Client: The target is an ArnR1-like winged helix-turn-helix domain-containing protein from the TACK group.

Target sequence: MTQKRSRLEIYLDVLRAIRKGVNKPTRIMYKTNLSWKPLQEILESMTSQEIIKKIEVNKRKKYVITEKGLNVLRYFEEMMELINIEH

Starting nanobody: QVQLQESGGGLVAAGGSLRLSCAASGNILTILATGWYRQAPGKERELVASIFVGDRTNYADSVKGRFTISRDNAKNTVYLAMASLKPEDTAVYYCAAVDLLLAVKNRRRGGPVAYWGQGTQVTVSS

Computed backbone of the complex, before any changes:
Amino acid sequence: MTQKRSRLEIYLDVLRAIRKGVNKPTRIMYKTNLSWKPLQEILESMTSQEIIKKIEVNKRKKYVITEKGLNVLRYFEEMMELINIEH
Amino acid sequence: QVQLQESGGGLVAAGGSLRLSCAASGNILTILATGWYRQAPGKERELVASIFVGDRTNYADSVKGRFTISRDNAKNTVYLAMASLKPEDTAVYYCAAVDLLLAVKNRRRGGPVAYWGQGTQVTVSS
């Protein structure tokens, strides 16, 4: 049996980790079970779309979720609740 | 920011088979679902088949058992395998992809939530 997360599921896993305060790239890798290059692509996409913000603290990169990022998660979670109720 | 390109249409005899492809490019990380729609001359566009994240599928009653939707994530391509084709299947077939970020953007504006391809013609001869 093959278990694969979709690209969307992986994207949302990263965003959820950041919402919970996991803000360092190496910690995000561990929490989301991603290698470096796929994670960098997701973080760059999220940053360019203002879903997260990159900040620098003591010359280290950290990521924080924005209000837009919170709205993306809220909307997705609301949609999934409705689908589950209807099913 | 998502481009969809359909291919695989053409002329085929009744009872024959075709496979349509929908290749996606651009900002595809947040696609929720991809579907095939068709529109025959003088008729409204109708949903034929859809595939969601997690590989759940849905089919119109008129194509159940004859059509199969599938996804190849490595190629960013969704397929519609069409078997036992009938003249009634003659239409322009369109690929559409529902995107989470587009939906969030347009939630309060009532705008589109999907990107569309340009369509591919399928003609089934009697």
């Amino acid at each position: 049996m093959t278990q694969k997360r979709s690209r969307l599921e992986i994207y949302l896993d990263v965003l959820r980790a950041i919402r919970k305060g996991v803000n360092k790239p190496t910690r995000i890798m561990y929490k989301t079970n991603l290698s470096w290059k796929p994670l960098q692509e997701i973080l760059e996409s999220m940053t360019s779309q203002e879903i997260i913000k990159k900040i620098e603290v003591n010359k280290r990169k950290k990521y924080v979720i924005t209000e837009k990022g919170l709205n993306v998660l809220r909307y997705f979670e609301e949609m999934m609740e409705l689908i589950n109720i209807e099913h | 920011q998502v481009q969809l390109q359909e291919s695989g249409g053409g002329l085929v005899a009744a009872g024959g088979s075709l496979r349509l492809s929908c290749a996606a490019s651009g900002n595809i990380l947040t696609i929720l679902a991809t579907g095939w729609y068709r529109q025959a001359p003088g008729k409204e566009r109708e949903l034929v088949a859809s595939i969601f994240v997690g590989d759940r599928t849905n089919y119109a009653d008129s194509v159940k058992g004859r059509f199969t939707i599938s996804r190849d994530n490595a190629k960013n391509t969704v397929y519609l395998a069409m078997a036992s084709l009938k003249p009634e299947d003659t239409a322009v077939y369109y690929c559409a992809a529902v995107d989470l970020l587009l939906a969030v953007k347009n939630r309060r504006r009532g705008g589109p939530v999907a990107y569309w391809g340009q369509g591919t013609q399928v003609t089934v001869s009697s």

Consultant: All structures here are modeled, so every effect on binding is a prediction rather than a measurement.

Client: Numbering each chain sequentially, how do the binder substitutions L29->F, L100->E, L101->N and V104->I compare with the start?

Consultant: The variant probably underperforms, so the start remains the current lead. In the binder's CDR3, L100 rests against target V72, Y75 and F76, and L101 against V72. Charged and polar replacements plausibly suit that hydrophobic patch poorly, but no reliable pose confirms this.

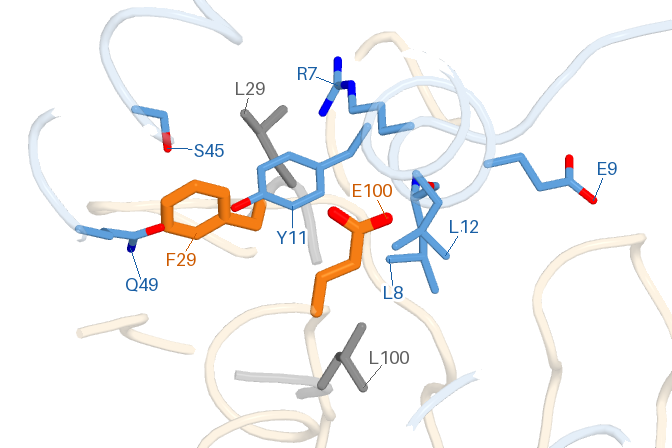
L100->E and L29->F overlaid on the earlier pose, with old side chains gray, new ones orange and target residues, including R7, L8 and Y11, blue. Dashes in these pictures mark polar contacts in a single prediction; the text goes by what most predictions agree on, which may be fewer bonds.

Client: True or false: L29->F, R56->N and R107->T would outperform the current lead.

Consultant: False, a tie is predicted, and the lead stays. In CDR1, F29 keeps leucine's contacts with target R7 and Y11 and adds E41, I42 and S45. However, binder T107 loses arginine's packing on target Y75 and its salt bridge to E78. These effects may cancel.

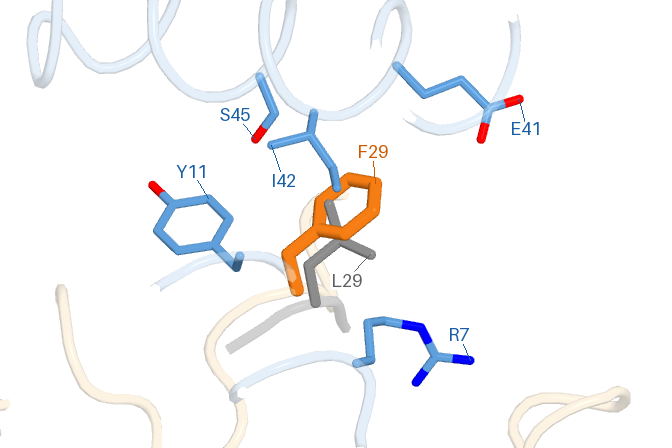
L29->F beside target R7, Y11, E41, I42 and S45.

Client: What are T30->K, I31->V and L100->F likely to do to binding?

Consultant: Likely nothing, so none is kept. Binder K30 adds target R7, while F100 trades target Y75 for L8 and M79. The pose shifts, and binder L29 loses target R7 and Y11, so contacts seem merely redistributed.

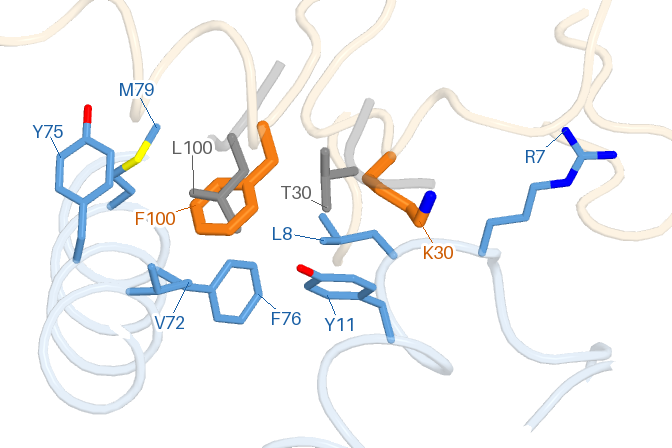
L100->F and T30->K near target R7, L8, V72, F76 and M79.

Client: Does the variant with A103->M, V104->I and R107->W bind more tightly than the current lead?

Consultant: No, less tightly by prediction. All three original residues lean on target Y75. Enlarging them together may crowd that ring, though the variant cannot be placed reliably.

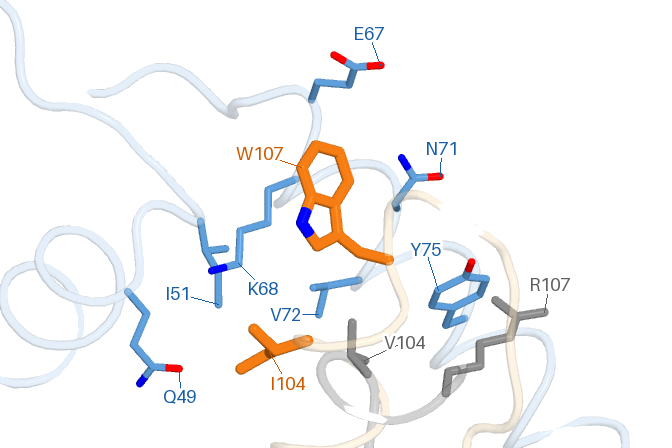
V104->I and R107->W near target N71, V72 and Y75.

Client: Do I28->V, L101->V, A103->L and R107->H bring about stronger binding?

Consultant: No; predicted binding roughly matches the lead, which stays. Binder L103 still meets target Y75, while V101 and H107 only graze the target. New contacts, including a hydrogen bond from binder N27 to target S48, may compensate.

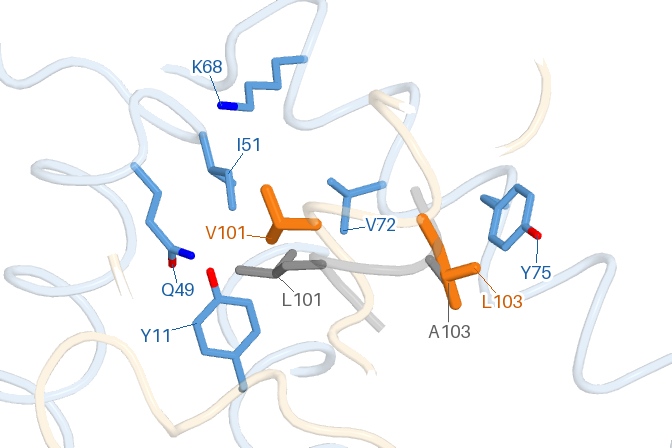
L101->V and A103->L near target Q49, V72 and Y75.

Client: Evaluate F52->I, V98->I and V104->Y against the current lead.

Consultant: This variant probably outperforms it by a wide margin and becomes the current lead. Binder Y104 keeps valine's contacts with target V72 and Y75 and also reaches N71. A broad ring with a polar tip may suit that partly polar stretch of helix.

In CDR2, I52 brushes target I83, and neighboring V53 gains target E9, F76 and M80. Binder I98 makes no lasting contact. Either loop could contribute, since the substitutions arrive together.

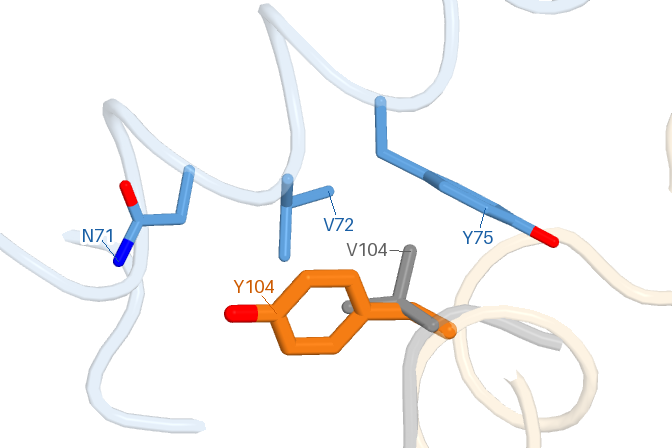
V104->Y beside target N71, V72 and Y75.

Client: True or false: Y104->A, R107->P and V113->I would outperform this lead.

Consultant: False, the variant is predicted to fall far short, with no dependable pose. Alanine is too small to replace tyrosine across target N71, V72 and Y75, and proline may distort CDR3 where binder R107 meets target Y75.

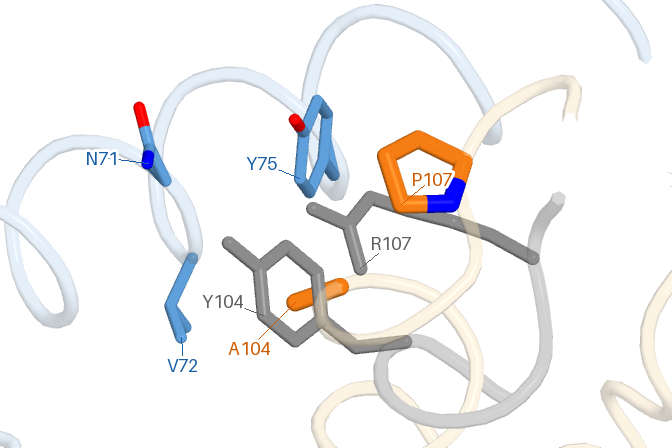
Y104->A and R107->P near target N71, V72 and Y75.

Client: What are V53->L, R56->I, Y104->V and R107->M likely to do?

Consultant: Likely diminish binding sharply. Binder V53 fits among target L8, E9, F76 and M80, where leucine might be too long, and the Y104 ring disappears as well. The new contacts are too uncertain to separate these explanations.

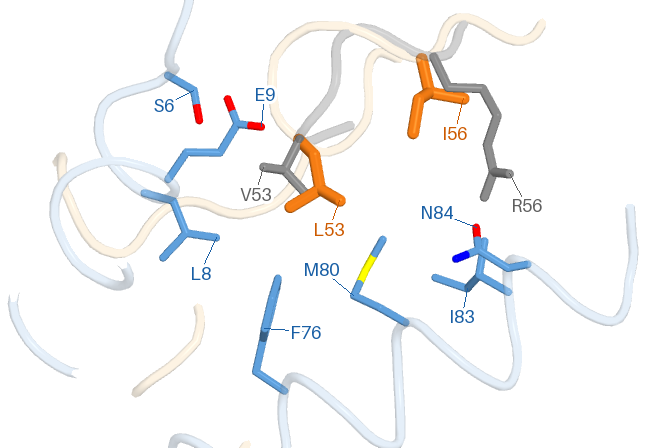
V53->L and R56->I overlaid on the earlier pose, near target L8, E9, F76, M80 and I83.

Client: Does the variant with I52->F, Y104->V, K105->S and G111->D bind more tightly?

Consultant: No, far less tightly in the model. With binder positions 52 and 104 back to their starting residues, V104 misses target N71 and V53 loses target M80. That fits the idea that those contacts matter, although S105 and D111, neither steadily touching the target, could also affect CDR3.

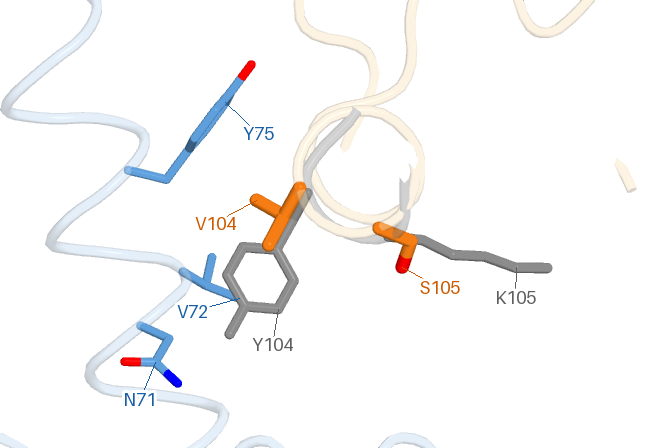
Y104->V and K105->S with target N71, V72 and Y75.

Client: Do I28->V, L29->F, Y104->V and R108->L bring about stronger binding?

Consultant: No, predicted binding weakens greatly. Binder F29 again spreads toward target E41 and S45, but V104 lacks target N71 and V53 loses target F76. Binder I52 and I98 are both retained here, which points toward the tyrosine's importance without isolating it.

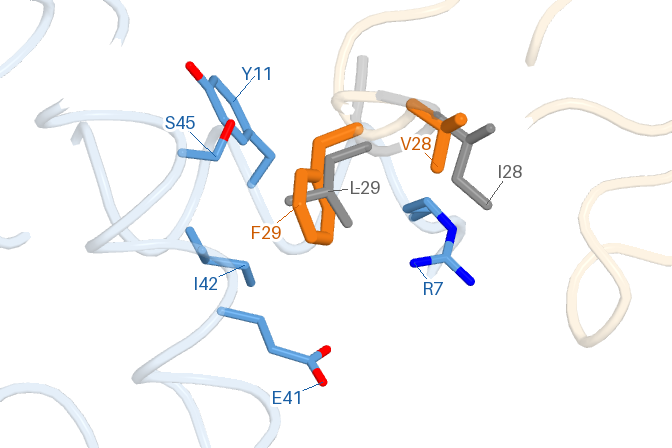
L29->F and I28->V near target R7, Y11, E41, I42 and S45.

Client: Evaluate L29->I, I31->V, R56->L and Y104->M against the current lead.

Consultant: The variant probably underperforms badly, and its pose is unresolved. Flexible methionine may be a poor substitute for a flat ring against target N71, V72 and Y75. Isoleucine's different branching could also upset binder position 29 against target Y11 and I42.

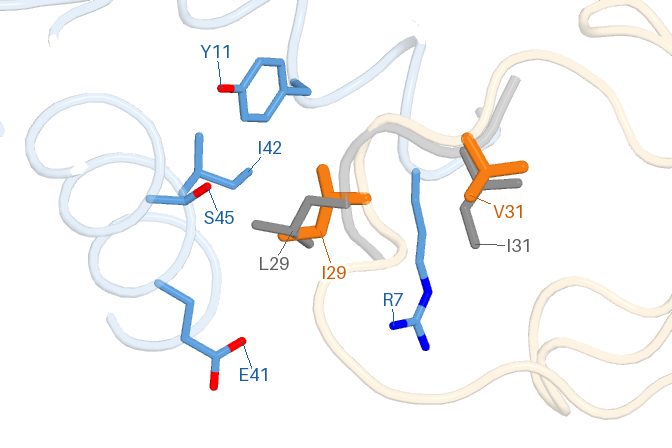
L29->I and I31->V near target R7, Y11 and I42.

Client: True or false: I52->L, V53->N and R56->Y would outperform the current lead.

Consultant: False, they are expected to underperform severely. Binder N53 forms a hydrogen bond to target S6 but gives up valine's packing against L8, E9, F76 and M80. Binder L52 and Y56 lose the light contacts around target I83. The polar bond apparently cannot repay so much lost packing.

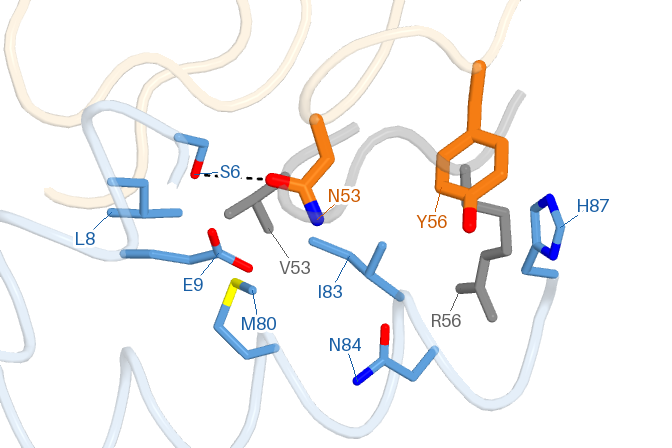
V53->N and R56->Y near target S6, L8, M80 and I83.

Client: What are L29->Y, I31->M, G54->T and Y104->N likely to do?

Consultant: Likely diminish binding greatly. Asparagine removes the aromatic surface facing target V72 and Y75, while threonine adds bulk where binder G54 skims target E9. Both are only suspects, since no trustworthy pose emerges.

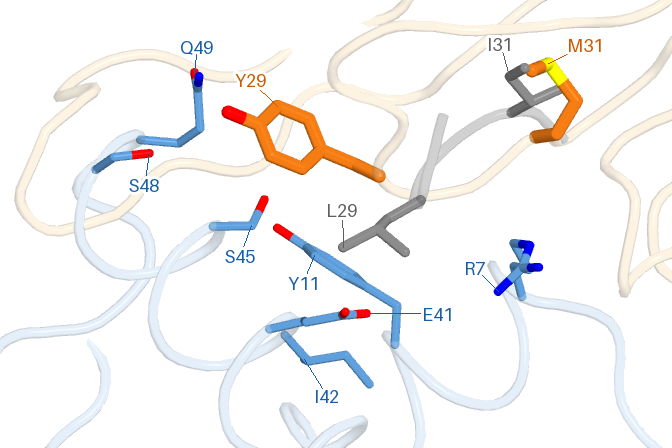
L29->Y and I31->M overlaid on the earlier pose, near target Y11, I42 and S45.

Client: Does the variant with R56->K, L101->P and R107->K bind more tightly?

Consultant: No, it is predicted to bind far less tightly. The lysines preserve charge, whereas proline removes the leucine lying against target Q49 and V72 and constrains the CDR3 backbone. That seems the likelier cause, though the variant's placement is uncertain.

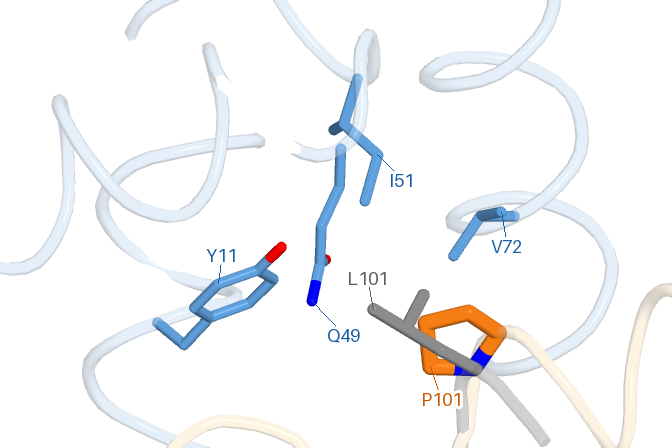
L101->P near target Y11, Q49, I51 and V72.

Client: Do G54->Y, L100->P and L101->D bring about stronger binding?

Consultant: No, modeled binding weakens drastically, leaving no clear pose. Both binder leucines around target V72 are gone, and proline and a charged aspartate are unlikely to cover that nonpolar surface as well. Binder Y54 may also crowd target E9.

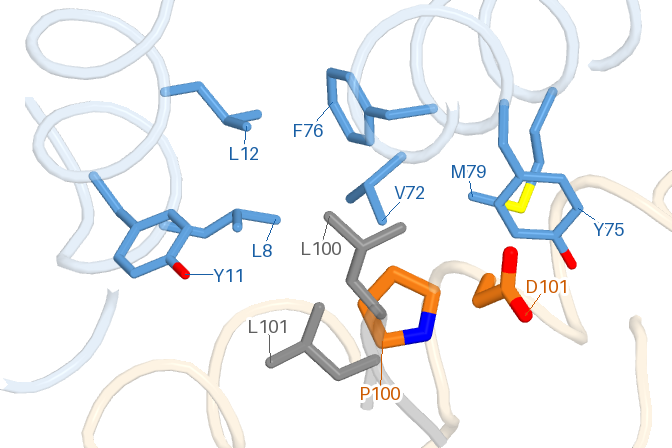
L100->P and L101->D overlaid on the earlier pose, near target V72, Y75 and F76.

Client: Evaluate T34->M, R108->G, G111->N and P112->L against the current lead.

Consultant: This variant probably outperforms it and becomes the current lead. Position 34 in CDR1 and the three CDR3 positions have no stable target contact before or after. Framework N73 exchanges a hydrogen bond to target R7 for one to the K4 backbone, and settles against S6. The loops may be reshaped, but direct contacts from the substitutions don't explain the gain.

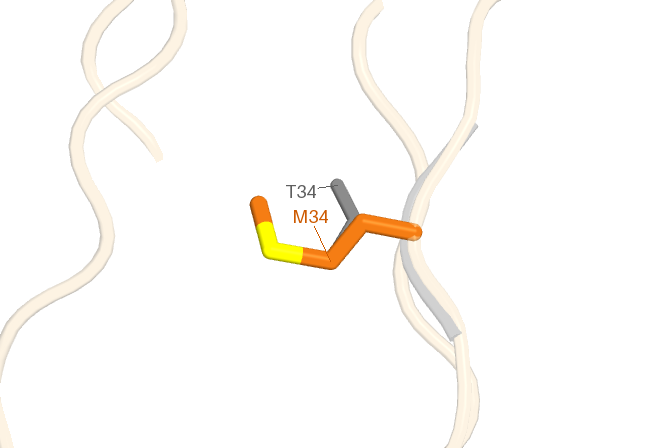
T34->M, with no target residue near enough to be drawn.

Client: True or false: L32->F, G54->I, R56->L and L101->I would outperform this lead.

Consultant: False, predicted binding is far weaker. In this lead, binder R56 hydrogen-bonds to target N84 and the I83 backbone, which a leucine side chain cannot do. Binder L32 nestles among target L8, F76 and M79, where phenylalanine may not fit. Without a credible pose, both explanations remain tentative.

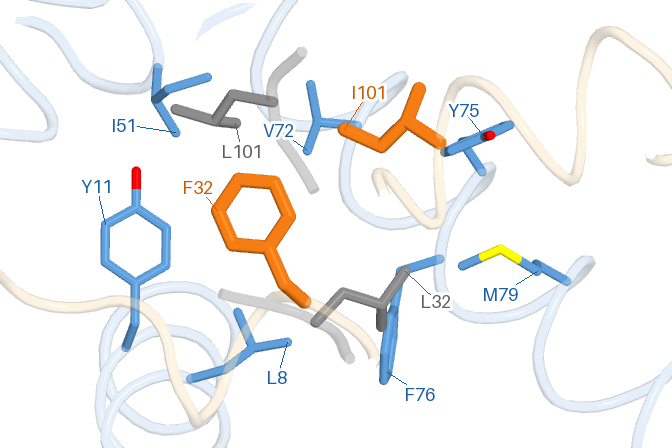
L101->I and L32->F overlaid on the earlier pose, near target L8, V72, F76 and M79.

Client: What are L29->Y, I31->A and L101->Y likely to do?

Consultant: Likely diminish binding greatly. Binder Y29 reaches target R7, Y11, I42 and S45, and Y101 trades target Q49 for K68 and N71. Yet binder T30 loses target L8, A31 no longer grazes it, and L100 loses target V72 and Y75. The larger rings may make their contacts at their neighbors' expense.

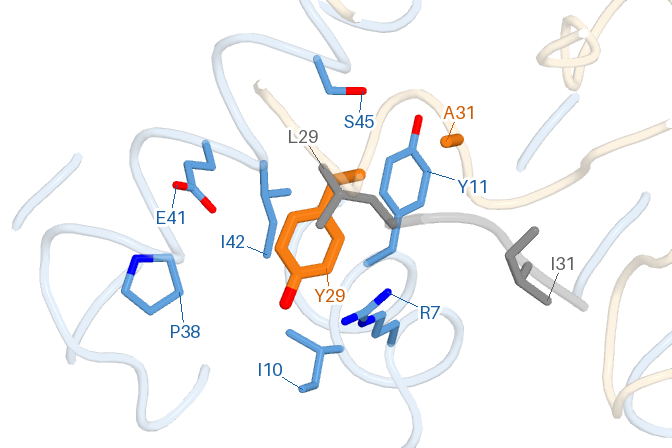
L29->Y and I31->A near target R7, Y11, I42 and S45.

Client: Which design is best overall?

Consultant: The one combining F52->I, V98->I and V104->Y with T34->M, R108->G, G111->N and P112->L. Its modeled interface is confident, and it is predicted to bind far better than the start.

Final sequence: QVQLQESGGGLVAAGGSLRLSCAASGNILTILAMGWYRQAPGKERELVASIIVGDRTNYADSVKGRFTISRDNAKNTVYLAMASLKPEDTAVYYCAAIDLLLAYKNRGRGNLVAYWGQGTQVTVSS

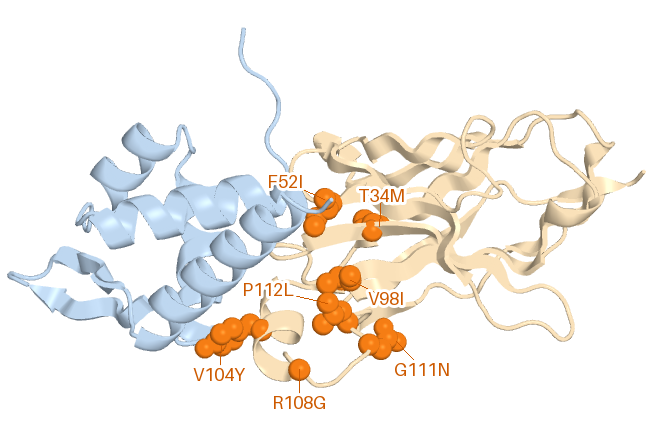
The final complex, with the target pale blue, the binder pale orange and side chains that differ from the start as orange spheres.

Client: What does this target want from a binder?

Consultant: The predictions favor well-fitted hydrophobic side chains against its helices. Binder L100 and L101 cover the patch around target V72, with A103 and R107 against target Y75. Tyrosine is favored at binder position 104, where it also reaches target N71: every variant replacing it fares far worse, though always alongside other substitutions.

Binder T30, L32 and V53 supply modestly sized side chains around target L8, with L29 against target I42. At the edges, binder R56, N73 and N76 provide polar groups for hydrogen bonds.

The predictions disfavor variants that put proline or acidic residues at binder positions 100 and 101, make position 53 polar, or enlarge G54. Phenylalanine at 29 or 100 can be tolerated but shows no net gain, so extra contacts seem worthwhile only when the surrounding packing survives.